Improving a minibinder against an Hpt domain-containing protein

The target is an Hpt domain-containing protein from Propionivibrio.

Target sequence: MNAVENARMTNPESRTEQPEGVFAIRNVRAQEALARFAGDRERYAHWLFDFTTHGPAAASQIRQAIANGSHEAAVNLTHALKGRTGMLGMTELHSIALSLEMTLKNGEPAVFWLDELERTAGEMSREILSVLGKDDT

Starting binder sequence: SYEDMAGINPLSPEGQRFFMRDTIEGVVENLQAKGWDYDKIVQYALDQKLFDFTSEDDIREFIKEAMA

Every binding outcome here is computed from predicted structures, and nothing is measured.

The first mutant, Q16Y+T54I, is predicted to improve binding over the starting design, which has no reliable placement on the target. Y16, in the binder's second helix, now rests against target A80, while binder loop residue I54 only grazes target G83. Added nonpolar surface may suit these small target residues, although either mutation could be responsible. Both are carried forward.

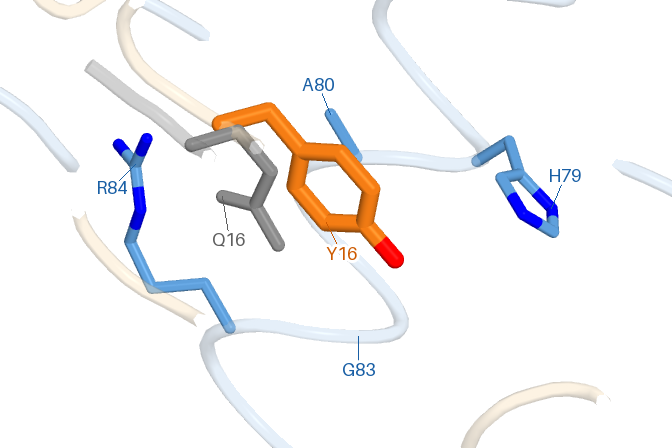
Q16Y near target H79, A80, G83 and R84, with the old side chain in gray, the new one in orange and target residues in blue. Here and below, any dashes link polar atoms that lie close in one sampled model; only those that persist from model to model count as bonds in the text.

M20K+D22S is predicted to impair binding severely compared with the best design so far. Binder M20 lies against target M87, and binder D22 forms a salt bridge with target R43 and a hydrogen bond with target W47. The mutant can no longer be placed with confidence, plausibly because it puts a charge at a nonpolar contact and removes one that has a partner.

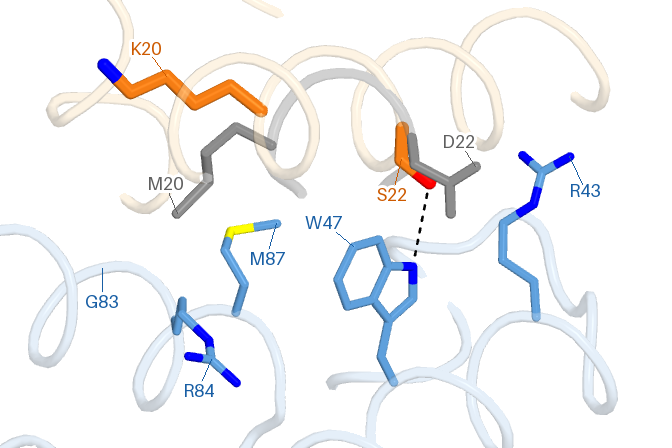
M20K and D22S with target R43, W47, R84 and M87.

F19Y+L50M is predicted to be strongly deleterious. Binder F19 nestles among target W47, R84, M87 and L88, and binder L50 makes a backbone hydrogen bond with target R36. Tyrosine adds a hydroxyl that this largely nonpolar pocket may not accommodate, though L50M, in a loop, could also contribute.

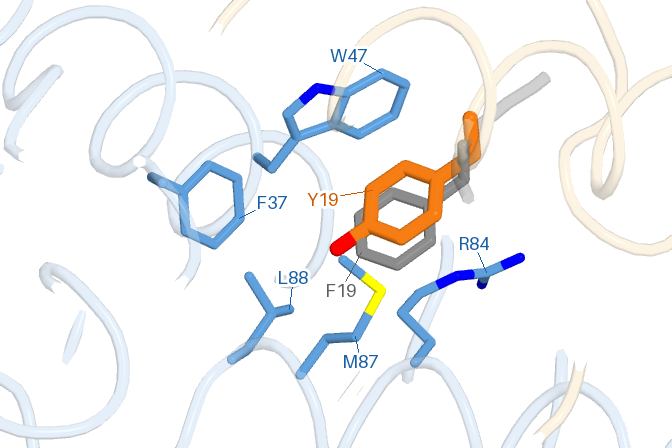
F19Y among target F37, W47, R84, M87 and L88.

Together, P10D+D22S are predicted to destabilize the complex greatly. P10, in a binder loop, leans on target H54 and has a backbone hydrogen bond with target R84. Proline restricts the backbone, so replacing it may loosen that loop, while serine at binder position 22 again gives up the charge that pairs with target R43.

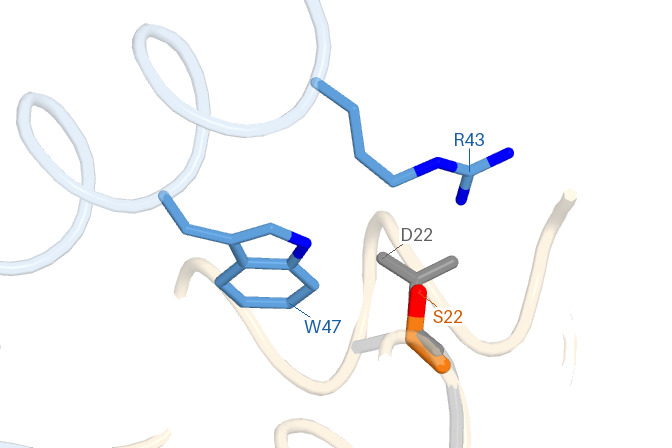
D22S overlaid on the earlier design's pose, beside target R43 and W47.

D4K+G15D is predicted to impair binding sharply. Binder D4 sits near the like-charged target D50, so a lysine looks attractive on paper. Binder G15, however, lies just within reach of target R84, and there may be no room there for a side chain, even one of complementary charge. Any benefit of one mutation could be hidden by the other.

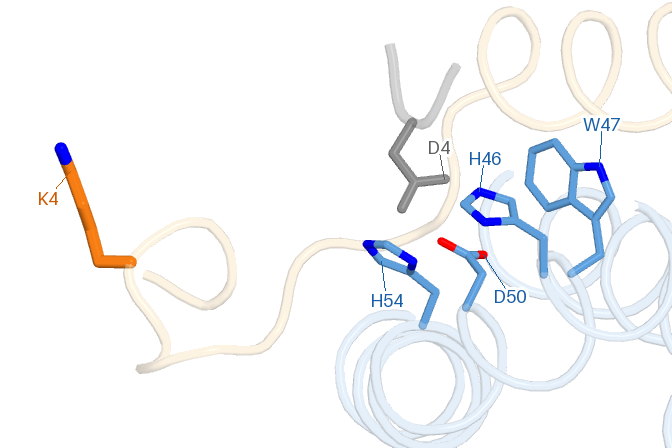
D4K overlaid on the earlier design's pose, near target H46, W47, D50 and H54.

The pair S1N+D22E is predicted to be highly deleterious. Binder S1 has no consistent contact with the target at this stage, which points suspicion at D22E. Glutamate keeps the charge but is one carbon longer, and it may be unable to meet target R43 and W47 at the same time.

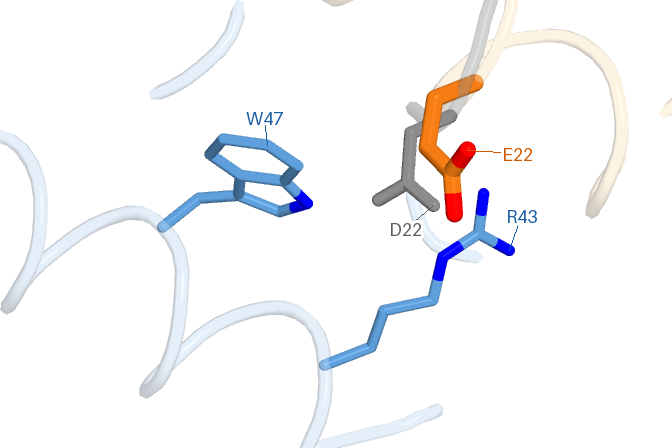
D22E beside target R43 and W47.

Y16Q+A66G is predicted to destabilize the complex markedly, leaving no dependable binding mode. It removes the binder ring that covers target A80 and puts a glycine in the binder's fourth helix, at a position without lasting target contact. Glycine tends to weaken helices, so the damage could come from the fold rather than the interface.

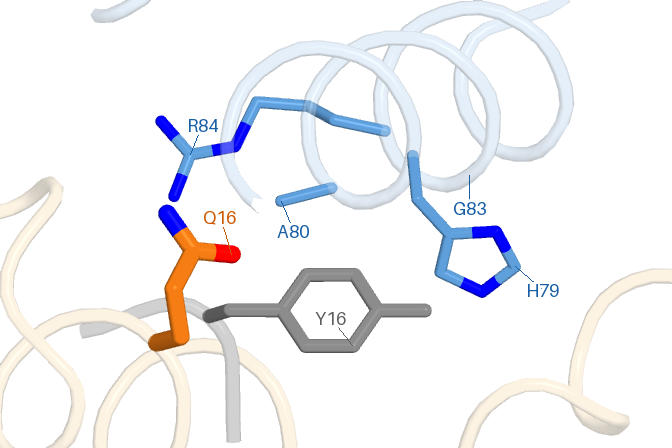
Y16Q near target H79, A80, G83 and R84.

Y2L+T23V is predicted to stabilize the complex. Binder position 2 makes no persistent contact before or after. Binder T23 touches target F37 and M87, and V23 stays against F37, with a methyl in place of the hydroxyl that may suit this nonpolar neighbor better. Elsewhere, binder P13 reaches target N76, binder Y16 reaches target R84, and binder D22 adds a backbone hydrogen bond with target R43, while binder F51 leaves target R36. Neither mutation can take the credit alone, and both join the best design so far.

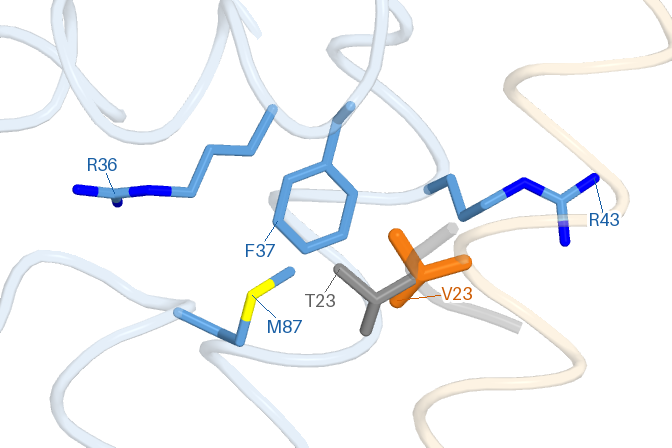
T23V with target R36, F37, R43 and M87.

L11I+F19E is predicted to impair binding drastically. Binder L11 spans target H54, A57, A58 and Q61, a surface that isoleucine, branched closer to the backbone, may fit differently. F19E is the larger chemical change, trading an aromatic ring for a charge among target W47, M87 and L88. The nearby opposite charge of target R84 apparently does not rescue the mutant.

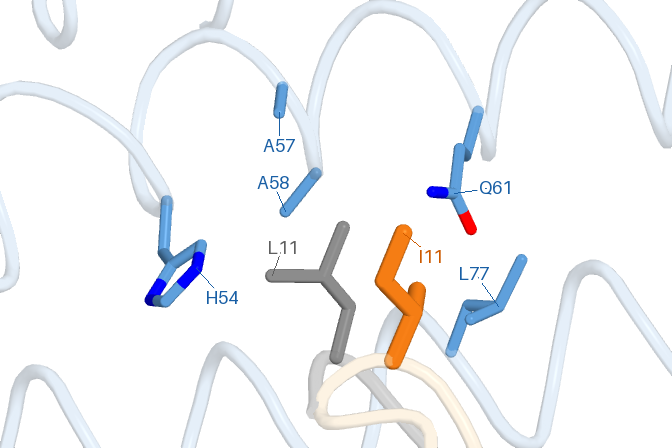
L11I overlaid on the earlier design's pose, among target H54, A57, A58, Q61 and L77.

F19Y+E29D is predicted to be very deleterious, conservative as both mutations look. Binder E29 forms a salt bridge with target R43, which the shorter aspartate may not reach. F19Y has now fared poorly with two different partners, strengthening the inference that the pocket around target W47 and M87 disfavors the added hydroxyl.

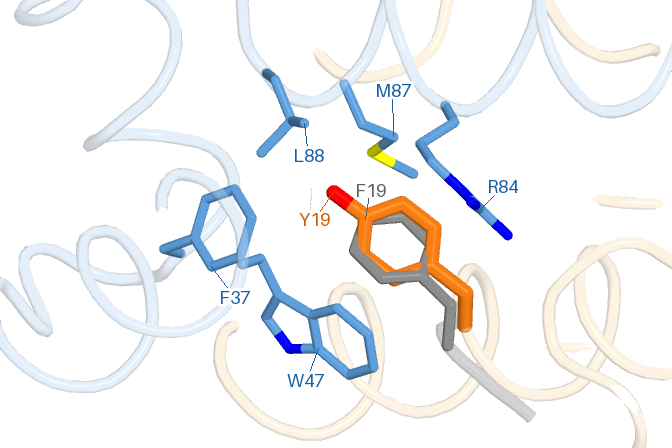
F19Y surrounded by target F37, W47, R84, M87 and L88.

V23L+G26V is predicted to destabilize the complex severely. Binder V23 sits against target F37, and binder G26, about one helical turn along, brushes target R43. Both mutations add bulk to the same face of the helix and may hold it away from the target, although the mutant's placement is too uncertain to show a clash.

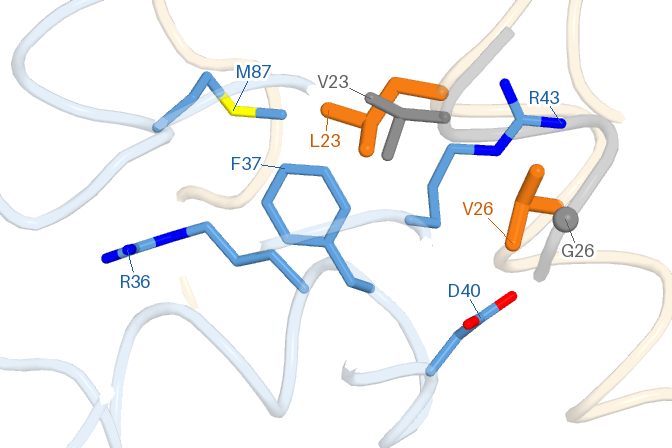
V23L and G26V facing target R36, F37, D40, R43 and M87.

For P10Q+D22F, binding is predicted to be heavily impaired. The binder loses the proline that meets target H54, along with the carboxylate that engages target R43 and W47. Phenylalanine could in principle stack against arginine or tryptophan, but its side chain can replace neither the salt bridge nor the hydrogen bond.

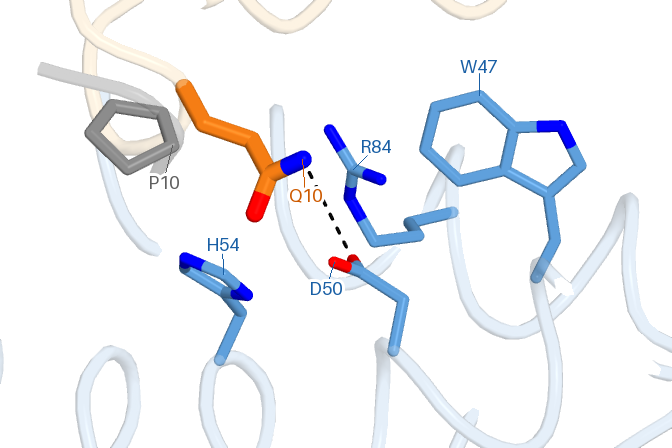
P10Q near target W47, D50, H54 and R84.

F19R+Q48S is predicted to be strongly deleterious. Binder Q48, in the third helix, has no regular target contact at this stage, so F19R is the more probable cause, though it is not tested alone. It would bring a positive charge into the mostly nonpolar pocket, next to the target's own R84.

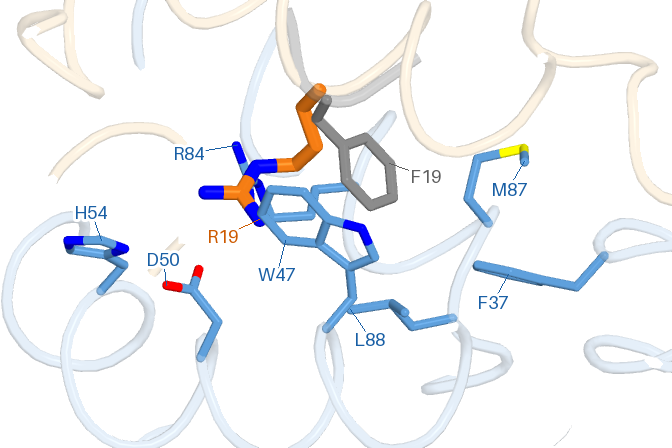
F19R overlaid on the earlier design's pose, among target F37, W47, R84, M87 and L88.

V27L+Q48H is predicted to be roughly neutral. Binder V27 touches target F37 and A38, whereas L27 keeps only A38, and binder position 48 stays out of contact. Binder L2 and E3 gain contact with target W47, though E3 also approaches the like-charged target D50. Meanwhile binder Y16 parts from target R84, and binder E29 loses its salt bridge with target R43. Gains and losses seem to cancel, and neither mutation is kept.

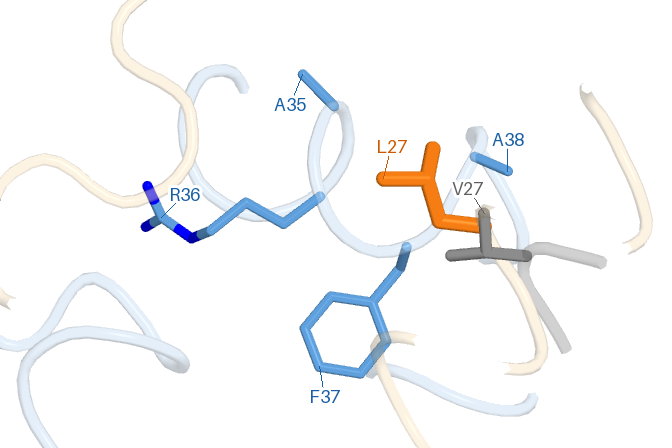
V27L beside target A35, R36, F37 and A38.

With F19L+M20D, the complex is predicted to be greatly destabilized, and the binder has no settled position. Leucine is nonpolar like binder F19, but it is smaller and lacks the flat ring, so it may fill the space among target W47, R84, M87 and L88 less well. Next door, aspartate puts a charge where binder M20 meets target M87, as lysine does in the earlier mutant. Either change could account for the loss.

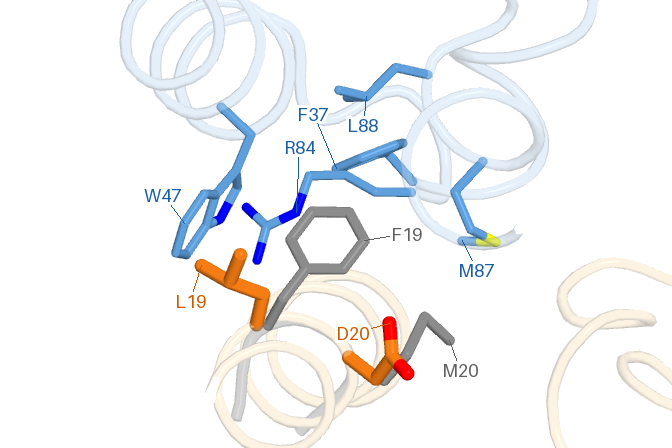
F19L and M20D overlaid on the earlier design's pose, among target F37, W47, R84, M87 and L88.

The single mutation N30K is predicted to improve binding greatly. Binder N30 only skims target A38, while the longer K30 lies against target D40, in a loop. A positive side chain beside this acidic residue is a plausible explanation, although no salt bridge is seen. Binder G15 also gains a backbone hydrogen bond with target R84. The gain comes despite binder E29 nearing the like-charged target D40 and binder L11 slipping off target A57. N30K is carried forward.

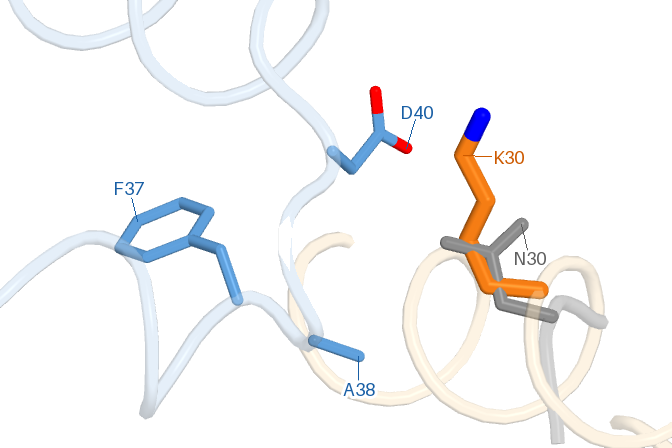
N30K beside target F37, A38 and D40.

Y44F+F51D is predicted to be beneficial. Y44, in the binder's third helix, rests on target A38 and forms a hydrogen bond with the backbone of target A35. F44 keeps the contact with A38 but gives up the hydrogen bond along with the hydroxyl. Binder loop position 51 has no lasting contact as either phenylalanine or aspartate, so the contacts do not explain the gain. Both mutations enter the best design so far.

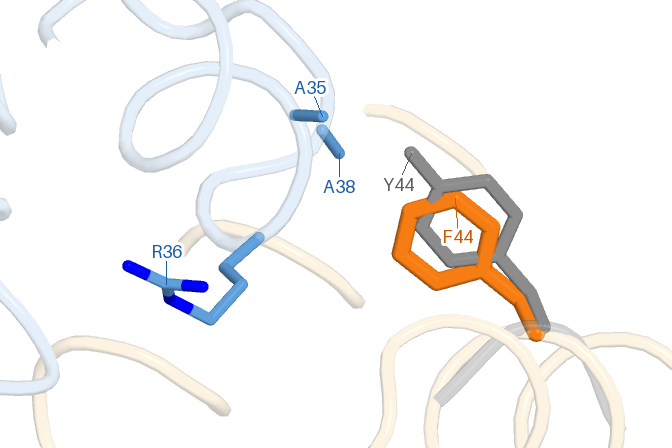
Y44F near target A35, R36 and A38.

E3S+Y16Q is predicted to leave binding essentially unchanged. Binder E3 touches target W47 and forms a salt bridge with target R84, but also lies near the like-charged target D50, and S3 drops all of these interactions. Binder Q16 keeps the tyrosine's contacts with target A80 and R84, loses G83 and adds a hydrogen bond to R84. Binder F53 also comes away from target R36. The new hydrogen bond and the relief of repulsion may offset the losses. The ring at position 16 thus appears dispensable in this setting, a caution against blaming it alone for the result of Y16Q+A66G. Neither mutation is kept.

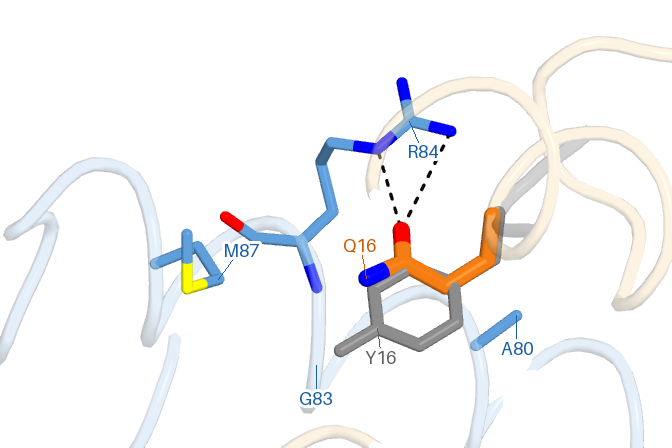
Y16Q with target A80, G83, R84 and M87.

The best design overall carries Y2L+Q16Y+T23V+N30K+Y44F+F51D+T54I. It is predicted to bind far better than the starting design, and its interface is modelled with confidence.

Final binder sequence: SLEDMAGINPLSPEGYRFFMRDVIEGVVEKLQAKGWDYDKIVQFALDQKLDDFISEDDIREFIKEAMA

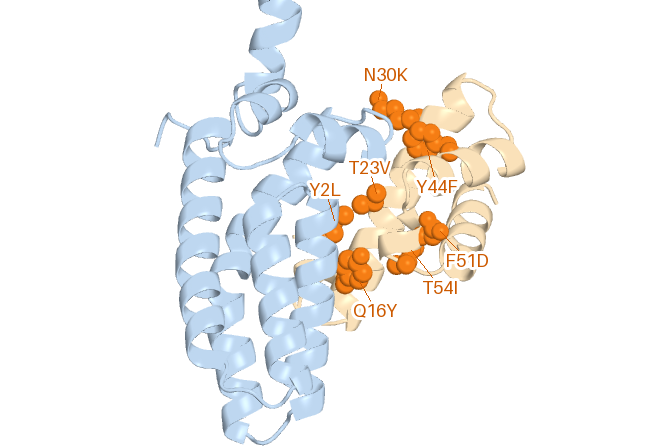
The whole final complex, with the target in pale blue, the binder in pale orange and the side chains that differ from the start as orange spheres.

Against this target, the predictions favor an interface carried by the binder's second helix, with F19 and D22 at its center. Phenylalanine at position 19 fills the pocket formed by target F37, W47, R84, M87 and L88, and aspartate at position 22 engages target R43 and W47 together. Every mutant that replaces either is predicted to bind much worse, even with a close substitute such as tyrosine or leucine at 19 or glutamate at 22, although each also carries a second mutation.

Around that center, the predictions favor nonpolar side chains at binder positions 20, 23 and 27, facing target M87, F37 and A38, and glycine at binder positions 15 and 26. Lysine at binder position 30, beside target D40, is the only predicted gain traced to a single mutation. Binder P10 and L11, against target H54, and binder E29, paired with target R43, appear worth preserving. Binder position 16 can cover target A80 and R84 with tyrosine or, in at least one setting, glutamine, and the ring at binder position 44 seems not to need its hydroxyl. The predictions argue against charges at binder positions 19 and 20, against adding bulk at 23 and 26 together, and against assuming that a conservative mutation is safe in the middle of the interface.